A protein surface that mixes exposed hydrophobic side chains with carboxylates and amides poses a double problem: a binder has to cover the nonpolar groups while compensating the polar ones for the water they lose. The site studied here, on a protein-tyrosine-phosphatase from Bifidobacterium, was of this kind, and the binder was a helical miniprotein of 70 residues. All structures and changes in binding were computed, and none was checked by experiment.

Target sequence: MFSMRILFVCTGNVSRSAMAELLAPHFFSDDSLEFASAGTRGLHDHAISRDAADLMRRDRIDGAAIAAFRSRRITPSIASGADLILCFEERQRGDIVVESPLVARRTFLITDFANLCEAAKREGWIEGANVEERIGSVIDNAGLLRPQLPEAEDVADPQGRGMAAFVEAHNTIVRLFKRLAAALA

Starting binder: GLLEEFKEIIKGQTPEQREKAEAIFEKLLEGGDAADAARELSKILPKDTMREISRFFYPLVKQGLIKLNN

Co-folded model of the target and the binder:
Amino acid sequence: MFSMRILFVCTGNVSRSAMAELLAPHFFSDDSLEFASAGTRGLHDHAISRDAADLMRRDRIDGAAIAAFRSRRITPSIASGADLILCFEERQRGDIVVESPLVARRTFLITDFANLCEAAKREGWIEGANVEERIGSVIDNAGLLRPQLPEAEDVADPQGRGMAAFVEAHNTIVRLFKRLAAALA
Amino acid sequence: GLLEEFKEIIKGQTPEQREKAEAIFEKLLEGGDAADAARELSKILPKDTMREISRFFYPLVKQGLIKLNN
């Protein structure tokens, strides 16, 4: 039974957002959360990239889940169906908001959202009996918190840059998920 | 009132900063959006002051005295 859909968005949907979709259930085991992904220039029906798949196997992600993953391009329908959209670059956030203005208030750069969650926790503004409600409270107050926070950084695209770049992106995503899980607990 | 409380928060800023910030806050009280106001204030006020402003705005939003739609 799912009551909140979280959509991870990068460019091609074969590296960063694909890894995030596969990793998220390991950090957020609440049955009310559903994870999905797409790309702003998403490839149609492609497998996760080889280097990302190798890292998912190292993380002990189920081989069937890795094999079943298929890339897609974000559409207004996909965006509108998400309760929270987390992008890996500010450019991706901007592209989504231009195409689908109604999702703007729930679309964030993932590093910025981690900063927002931590700030909300420090201020005592996170409210709710479950993780879904607590995420909602951060979204509701993001506009008050963001102006006091530093500019958040993109998670660089590892495509075409070799395994070391994929490891950097992977480790950044893992650290971000740990930060999010801790702030929202 | 509220304007006097806001003036106390920004009293350490330059006269130019205070004048601009007061104008932004007055527009907010006239029916503006708190997130838009906070964004505009952040262009002219330091981050420590912005943290105090966020703490001032939060209960006002919860009480329905100012709006937060952004």
């Amino acid at each position: 039974m799912f009551s909140m859909r979280i959509l991870f968005v990068c460019t091609g949907n074969v590296s960063r957002s694909a890894m995030a979709e596969l990793l998220a259930p390991h950090f957020f085991s609440d049955d009310s959360l559903e994870f999905a992904s797409a790309g702003t220039r998403g490839l149609h029906d492609h497998a996760i990239s080889r280097d990302a798949a190798d890292l998912m196997r190292r993380d002990r992600i189920d081989g069937a889940a890795i094999a079943a993953f298929r890339s897609r391009r974000i559409t207004p329908s996909i965006a509108s169906g998400a309760d929270l959209i987390l992008c890996f670059e500010e450019r991706q956030r901007g592209d989504i908001v231009v195409e689908s203005p109604l999702v703007a208030r729930r679309t964030f750069l993932i590093t910025d959202f981690a900063n927002l969650c931590e700030a909300a926790k420090r201020e005592g503004w996170i409210e709710g009996a479950n993780v879904e409600e607590r995420i909602g409270s951060v979204i509701d107050n993001a506009g008050l918190l963001r102006p006091q926070l530093p500019e958040a950084e993109d998670v660089a695209d590892p495509q075409g840059r070799g395994m070391a770049a994929f490891v950097e992106a992977h480790n950044t995503i893992v650290r971000l998920f740990k930060r999010l899980a801790a702030a929202l607990a | 009132g509220l304007l006097e409380e806001f003036k106390e928060i920004i009293k350490g800023q330059t006269p130019e900063q205070r004048e601009k910030a007061e104008a932004i806050f007055e527009k907010l009280l006239e029916g503006g959006d708190a997130a838009d106001a906070a964004r505009e204030l952040s262009k002219i006020l330091p981050k420590d002051t912005m943290r105090e402003i966020s703490r001032f705005f939060y209960p006002l939003v919860k009480q329905g005295l100012i709006k937060l739609n952004n």

In the starting model, the binder's fourth helix lay against target residues Trp125, Leu144 and Gln148 and formed salt bridges with Glu123 and Glu127, while its third helix met Gly143 and Pro147. All mutations were in the binder, and residues numbered above 100 belong to the target.

The first design changed alanine 38 to glutamate, serine 42 to tyrosine and arginine 51 to valine, and computed binding went down sharply. Ala38 and Ser42 had faced Pro147 from the third helix, and Arg51 had rested on Gln148. Larger residues may have crowded the proline, but the variant could not be placed reliably, and the starting binder was retained.

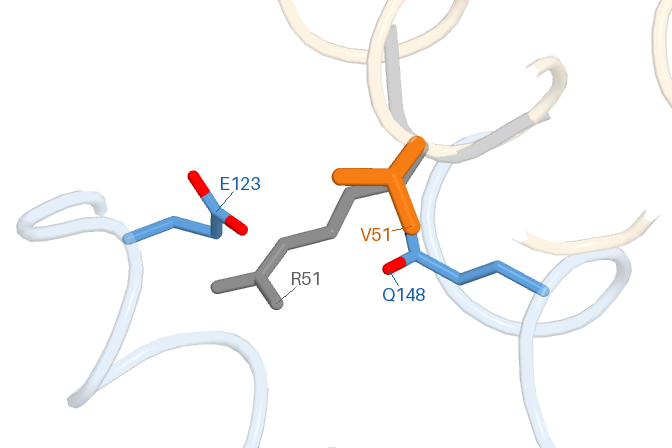
Arginine 51 to valine, overlaid on the earlier pose near Glu123 and Gln148, with the old side chain gray, the new one orange and target residues blue. Only one of the repeated predictions is pictured each time, with dashes for its possible hydrogen bonds; some don't hold up in repeat predictions, and the text doesn't count them.

Mutating serine 54 to alanine and tyrosine 58 to histidine was predicted to be highly beneficial. In the fourth helix, Ser54 had hydrogen-bonded to Gln148 and the Leu144 backbone, whereas Ala54 packed against Leu144. Tyr58 had touched Trp125, Asn141 and Leu144 and bonded to Glu127; His58 kept only the Trp125 contact. The smaller residues may have let the helix settle closer, since Lys47 gained packing against Leu149 and Met50 against Pro147. Both mutations were carried forward.

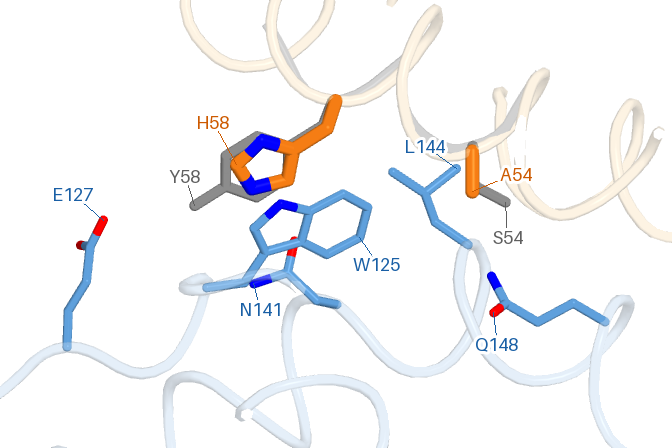
Serine 54 to alanine and tyrosine 58 to histidine, among target Trp125, Glu127, Asn141, Leu144 and Gln148.

Arginine 55 to histidine with histidine 58 to valine was computed to be very unfavorable. The pair removed the arginine that bridged to Glu123 and the ring that lay against Trp125, and no dependable model of the complex emerged.

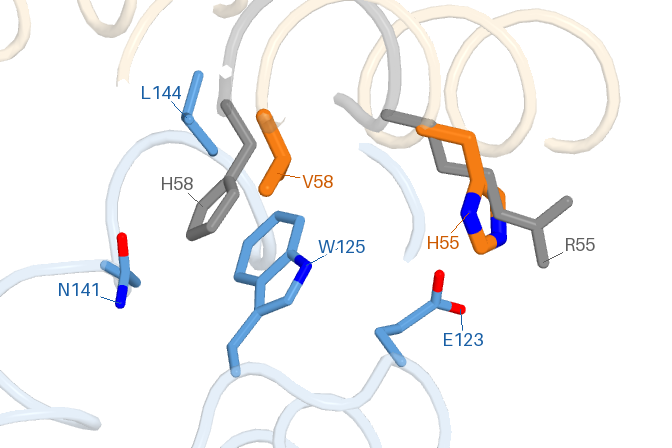
Arginine 55 to histidine and histidine 58 to valine, near target Glu123 and Trp125.

When aspartate 48 was changed to histidine, arginine 51 to alanine and leucine 68 to asparagine, computed binding went up. Position 48 made no lasting contact in either form. Ala51 still touched Gln148, and in the terminal loop Asn68 exchanged leucine's contact with Leu144 for a hydrogen bond to the Asp140 backbone. Elsewhere, Ala54 reached Trp125, His58 bonded to Asn141 and the Asn69 backbone bonded to Arg105. These added contacts plausibly explained the gain, and this became the best design so far.

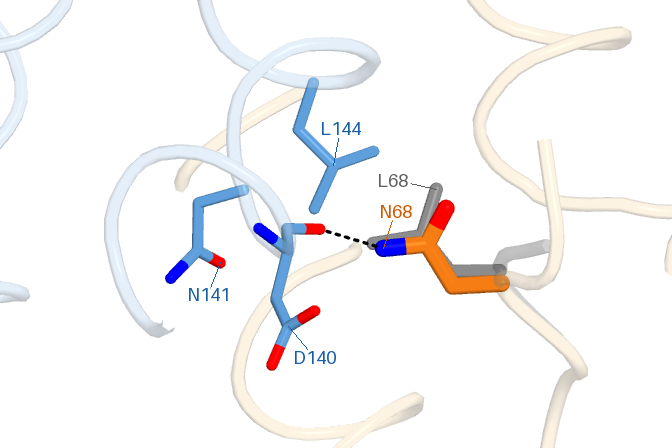
Leucine 68 to asparagine, beside target Asp140, Asn141 and Leu144.

Leucine 41 to methionine with phenylalanine 57 to leucine was predicted to be neutral and was not kept. Position 41 did not engage the target, and Leu57 covered Leu144 as Phe57 had, suggesting that this contact did not require an aromatic ring.

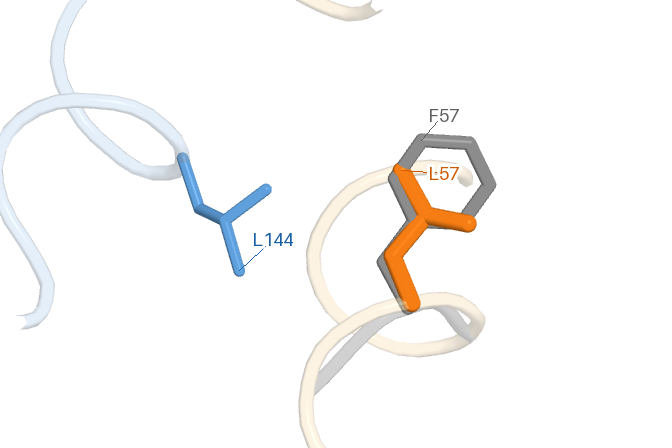
Phenylalanine 57 to leucine, beside target Leu144.

A design combining alanine 51 to threonine, arginine 55 to lysine and lysine 62 to arginine was predicted to be very harmful. Thr51 added a hydrogen bond to Gln148, and Arg62 preserved the salt bridge with Glu127. Lys55, however, touched Glu123 without forming a salt bridge. Positive charge alone may therefore have been insufficient at position 55, where arginine offered greater reach and a broader hydrogen-bonding group.

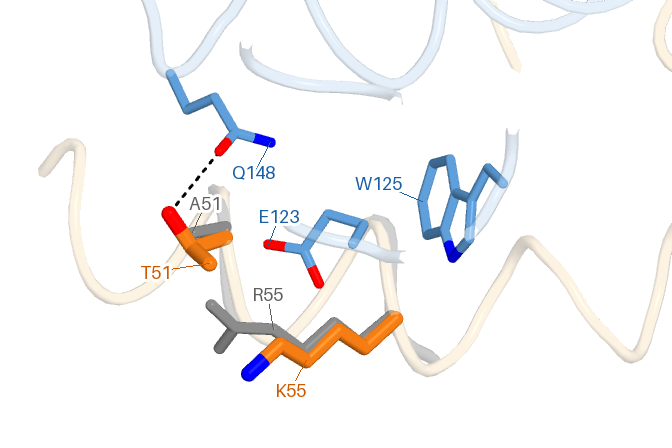
Arginine 55 to lysine and alanine 51 to threonine, with target Glu123, Trp125 and Gln148.

With arginine 55 changed to isoleucine and histidine 58 to tryptophan, computed binding fell steeply. Isoleucine could not pair with the charge of Glu123, and tryptophan may have been too bulky for histidine's place by Trp125 and Asn141, although the binder's position was too uncertain to tell.

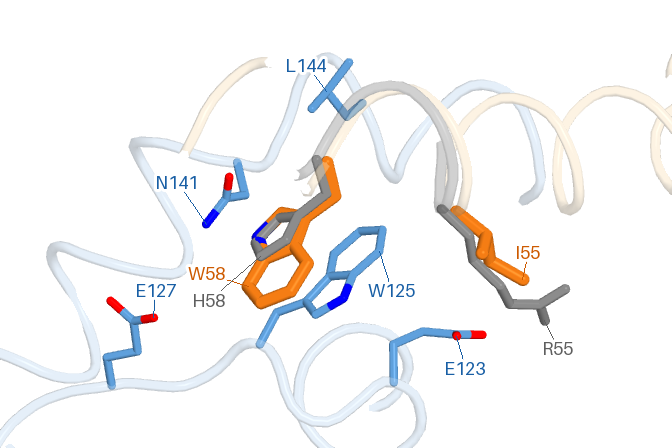
Arginine 55 to isoleucine and histidine 58 to tryptophan, near target Glu123, Trp125 and Asn141.

Changing phenylalanine 57 to tyrosine and asparagine 68 to histidine was predicted to be highly deleterious. Tyr57 stayed on Leu144, and His68 kept the bond to the Asp140 backbone while adding contacts with Asn141 and Leu144. However, Ala54 left Trp125 and Asn69 lost its bond to Arg105, suggesting that the larger side chains disturbed the surrounding fit.

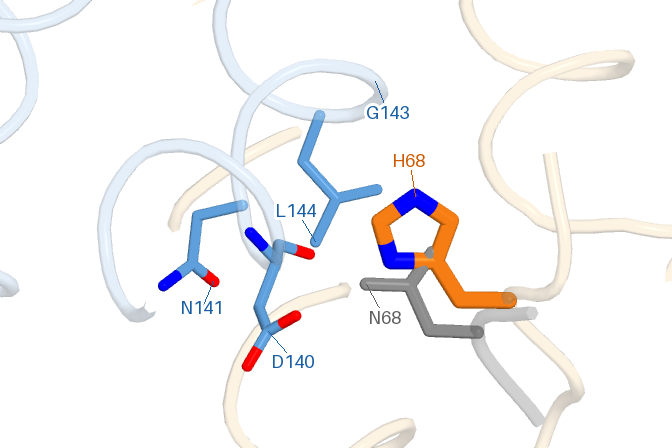
Asparagine 68 to histidine, near target Asp140, Asn141 and Leu144.

Arginine 55 to methionine together with asparagine 68 to arginine was computed to be strongly unfavorable. The replaced residues had held Glu123 and the Asp140 backbone. Methionine offered length without charge, but no credible complex was obtained, and the loss could not be assigned to either mutation.

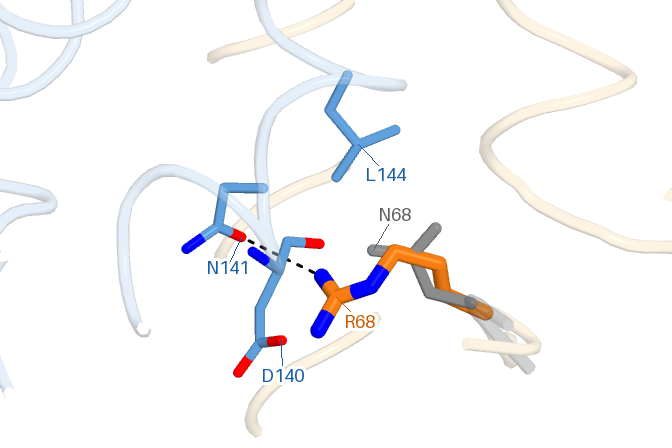
Asparagine 68 to arginine, near target Asp140, Asn141 and Leu144.

Histidine 58 to phenylalanine, paired with asparagine 70 to serine, sent computed binding far down. Position 70 only grazed Arg105 in either form. Phe58 lay against Trp125 and Asn141 but could not hydrogen-bond to the latter, a likely cost. The contact between Ala54 and Leu144 also disappeared, as did the bond between Asn69 and Arg105.

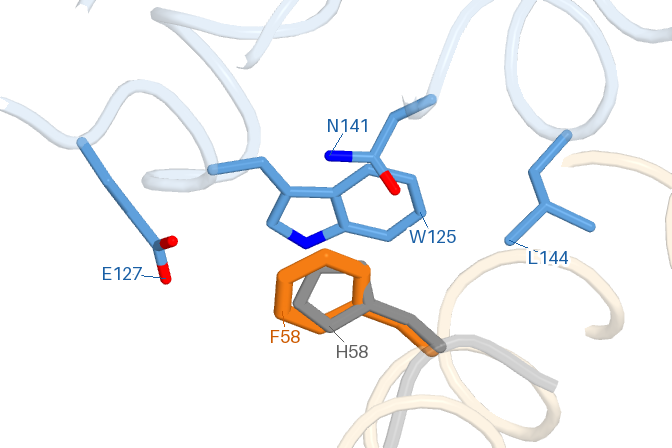
Histidine 58 to phenylalanine, among target Trp125, Glu127, Asn141 and Leu144.

Combining alanine 35 to leucine with histidine 58 to phenylalanine was predicted to be very harmful. Ala35, in the third helix, had sat against Gly143, where leucine may have lacked room, and phenylalanine again removed the partner of Asn141. The modelled complex was too unreliable to support either explanation.

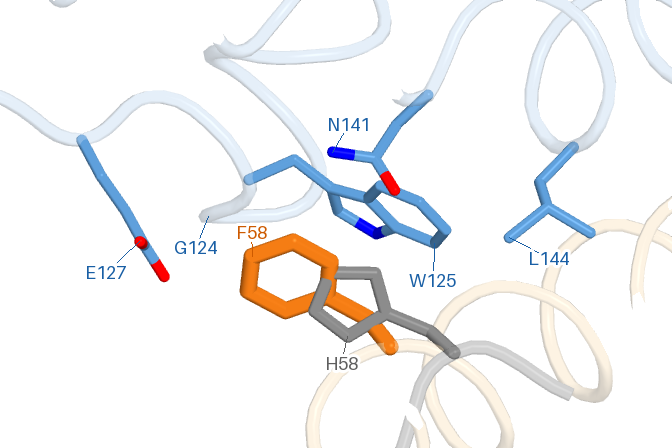
Histidine 58 to phenylalanine, near target Gly124, Trp125 and Asn141.

Mutating glycine 1 to serine and alanine 35 to serine was computed to be favorable, and both were carried forward. Position 1 had no persistent contact with the target, and Ser35 rested on Gly143 just as alanine had. The contacts did not explain the gain.

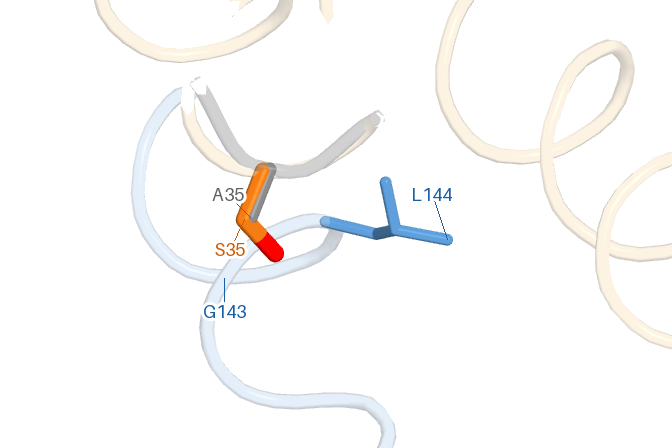
Alanine 35 to serine, beside target Gly143 and Leu144.

Methionine 50 to leucine with asparagine 70 to serine was predicted to be harmless but no better, and was not adopted. Leu50 preserved methionine's packing against Pro147, while Ser70 gave up a marginal contact with Arg105. Asn69 gained contacts with Arg105 and the Asp140 backbone, perhaps offsetting the separation of Ala54 from Trp125.

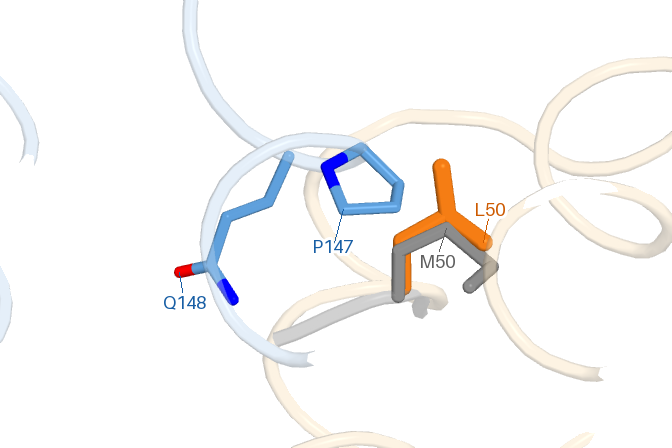
Methionine 50 to leucine, beside target Pro147 and Gln148.

For arginine 55 to proline with histidine 58 to asparagine, the predicted effect was strongly deleterious. The side chains that had held Glu123 and Trp125 were both replaced, and proline, which lacks a backbone amide hydrogen, may also have disrupted the fourth helix. No binding orientation could be trusted.

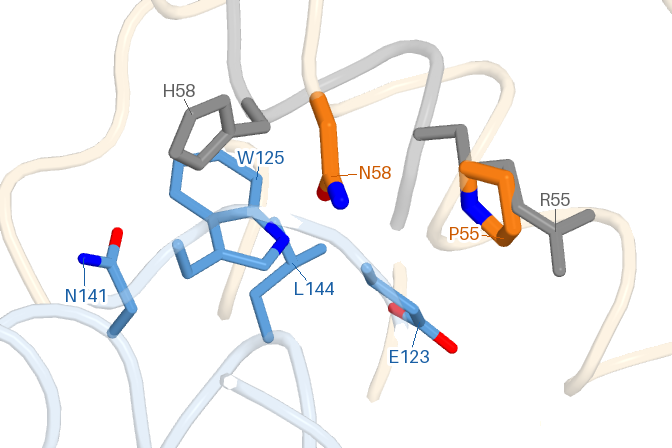
Arginine 55 to proline and histidine 58 to asparagine, near target Glu123, Trp125 and Asn141.

When histidine 58 was changed to methionine and lysine 62 to arginine, computed binding dropped sharply. Arg62 maintained the salt bridge with Glu127. Met58 touched Trp125 and Asn141 without histidine's hydrogen bond, and Ala54 came away from Leu144. As with phenylalanine, nonpolar packing seemed a poor substitute for histidine's fit.

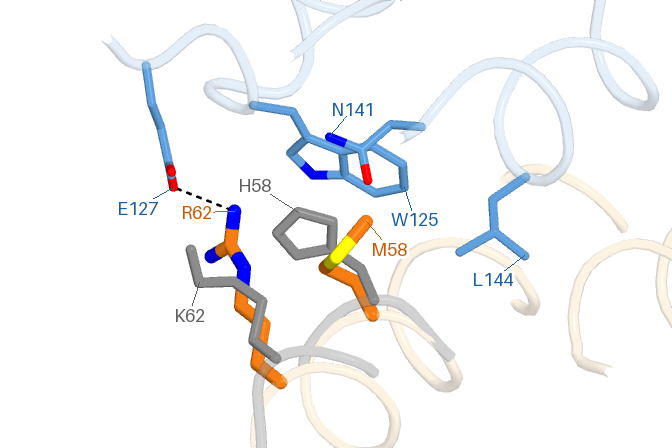
Histidine 58 to methionine and lysine 62 to arginine, with target Trp125, Glu127 and Asn141.

A design carrying alanine 38 to isoleucine, serine 42 to tryptophan and asparagine 70 to tyrosine was computed to be highly unfavorable. Ile38 packed against Leu144 and Pro147, which alanine had only brushed, but Trp42 lost serine's contact with Pro147, and Tyr70 found no lasting partner. The binder shifted, so that Ser35 bonded to the Gly143 backbone while Lys47 lost its contact with Gln148 and its bond to Leu149. Added bulk on the third helix probably displaced it.

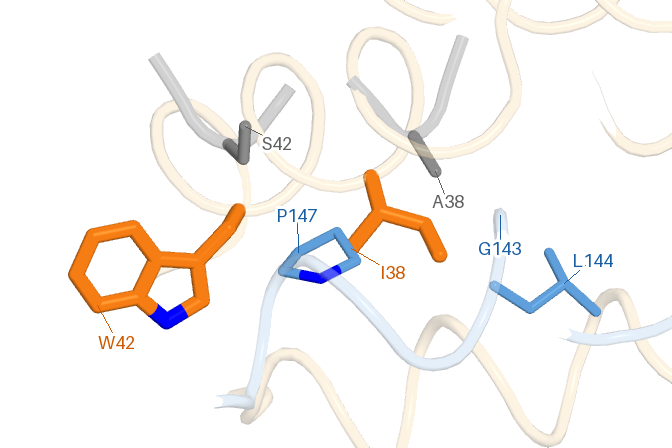
Alanine 38 to isoleucine and serine 42 to tryptophan, near target Gly143, Leu144 and Pro147.

Together, phenylalanine 57 to isoleucine, histidine 58 to phenylalanine and asparagine 70 to histidine were predicted to be very harmful. Ile57 still covered Leu144, and His70 made fuller contact with Arg105. However, the hydrogen bond to Asn141 was again absent, Ala54 lost Leu144, and Lys47 no longer bonded to the Leu149 backbone.

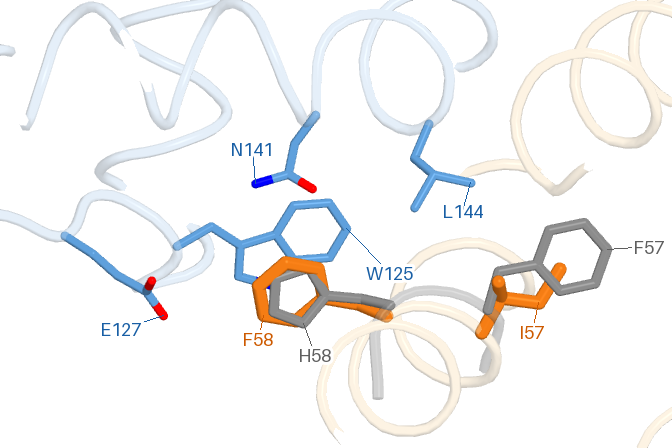
Phenylalanine 57 to isoleucine and histidine 58 to phenylalanine, with target Trp125, Asn141 and Leu144.

With serine 35 changed to asparagine and histidine 58 to valine, computed binding went down steeply. Where serine had simply touched Gly143, Asn35 bonded to Asn141 and to the backbones of Asp140, Gly143 and Leu144. Val58 kept Trp125 but not the bond to Asn141, and Ala54 and Arg55 lost their packing against Leu144 and Glu123, respectively. The new hydrogen bonds apparently could not compensate for a loosened fourth helix.

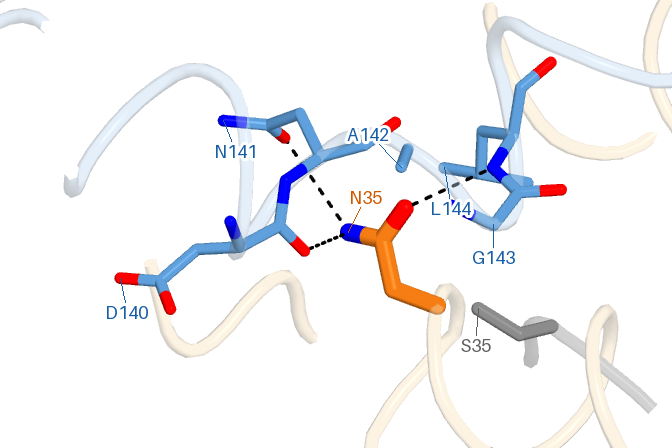
Serine 35 to asparagine, near target Asp140, Asn141, Gly143 and Leu144.

The best design overall carried Ser1, Ser35, His48, Ala51, Ala54, His58 and Asn68. Its predicted binding was far better than that of the starting binder, and its interface was modelled with confidence.

Final binder: SLLEEFKEIIKGQTPEQREKAEAIFEKLLEGGDASDAARELSKILPKHTMAEIARFFHPLVKQGLIKNNN

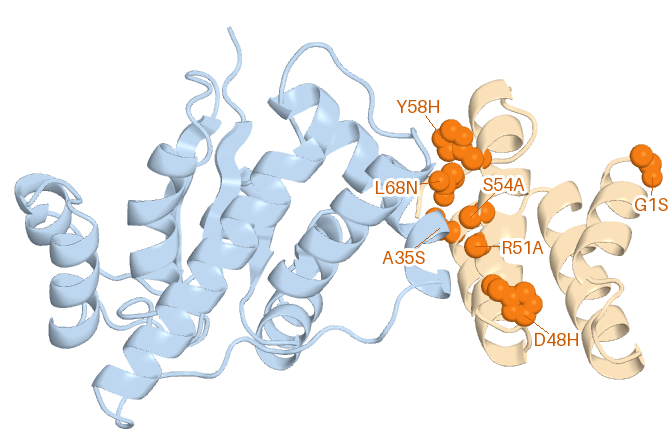
The final complex, with the target pale blue, the binder pale orange and the side chains that differ from the start as orange spheres.

The predictions favored an interface carried by the fourth helix, with arginine at 55 for Glu123, a compact polar ring at 58 for Trp125 and Asn141, and alanine at 54 against Trp125 and Leu144. Lys62 paired with Glu127, Lys47 held the Leu149 backbone and Ala51 met Gln148. Hydrophobic residues at 50 and 57 covered Pro147 and Leu144, with leucine tolerated at either. Small residues suited positions 35, 38 and 42 opposite Gly143 and Pro147, and asparagine at 68 tied the terminal loop to the Asp140 backbone. The predictions argued against adding bulk to the third helix's contact face and against replacing Arg55, His58 or Asn68, although none of these changes was tested alone.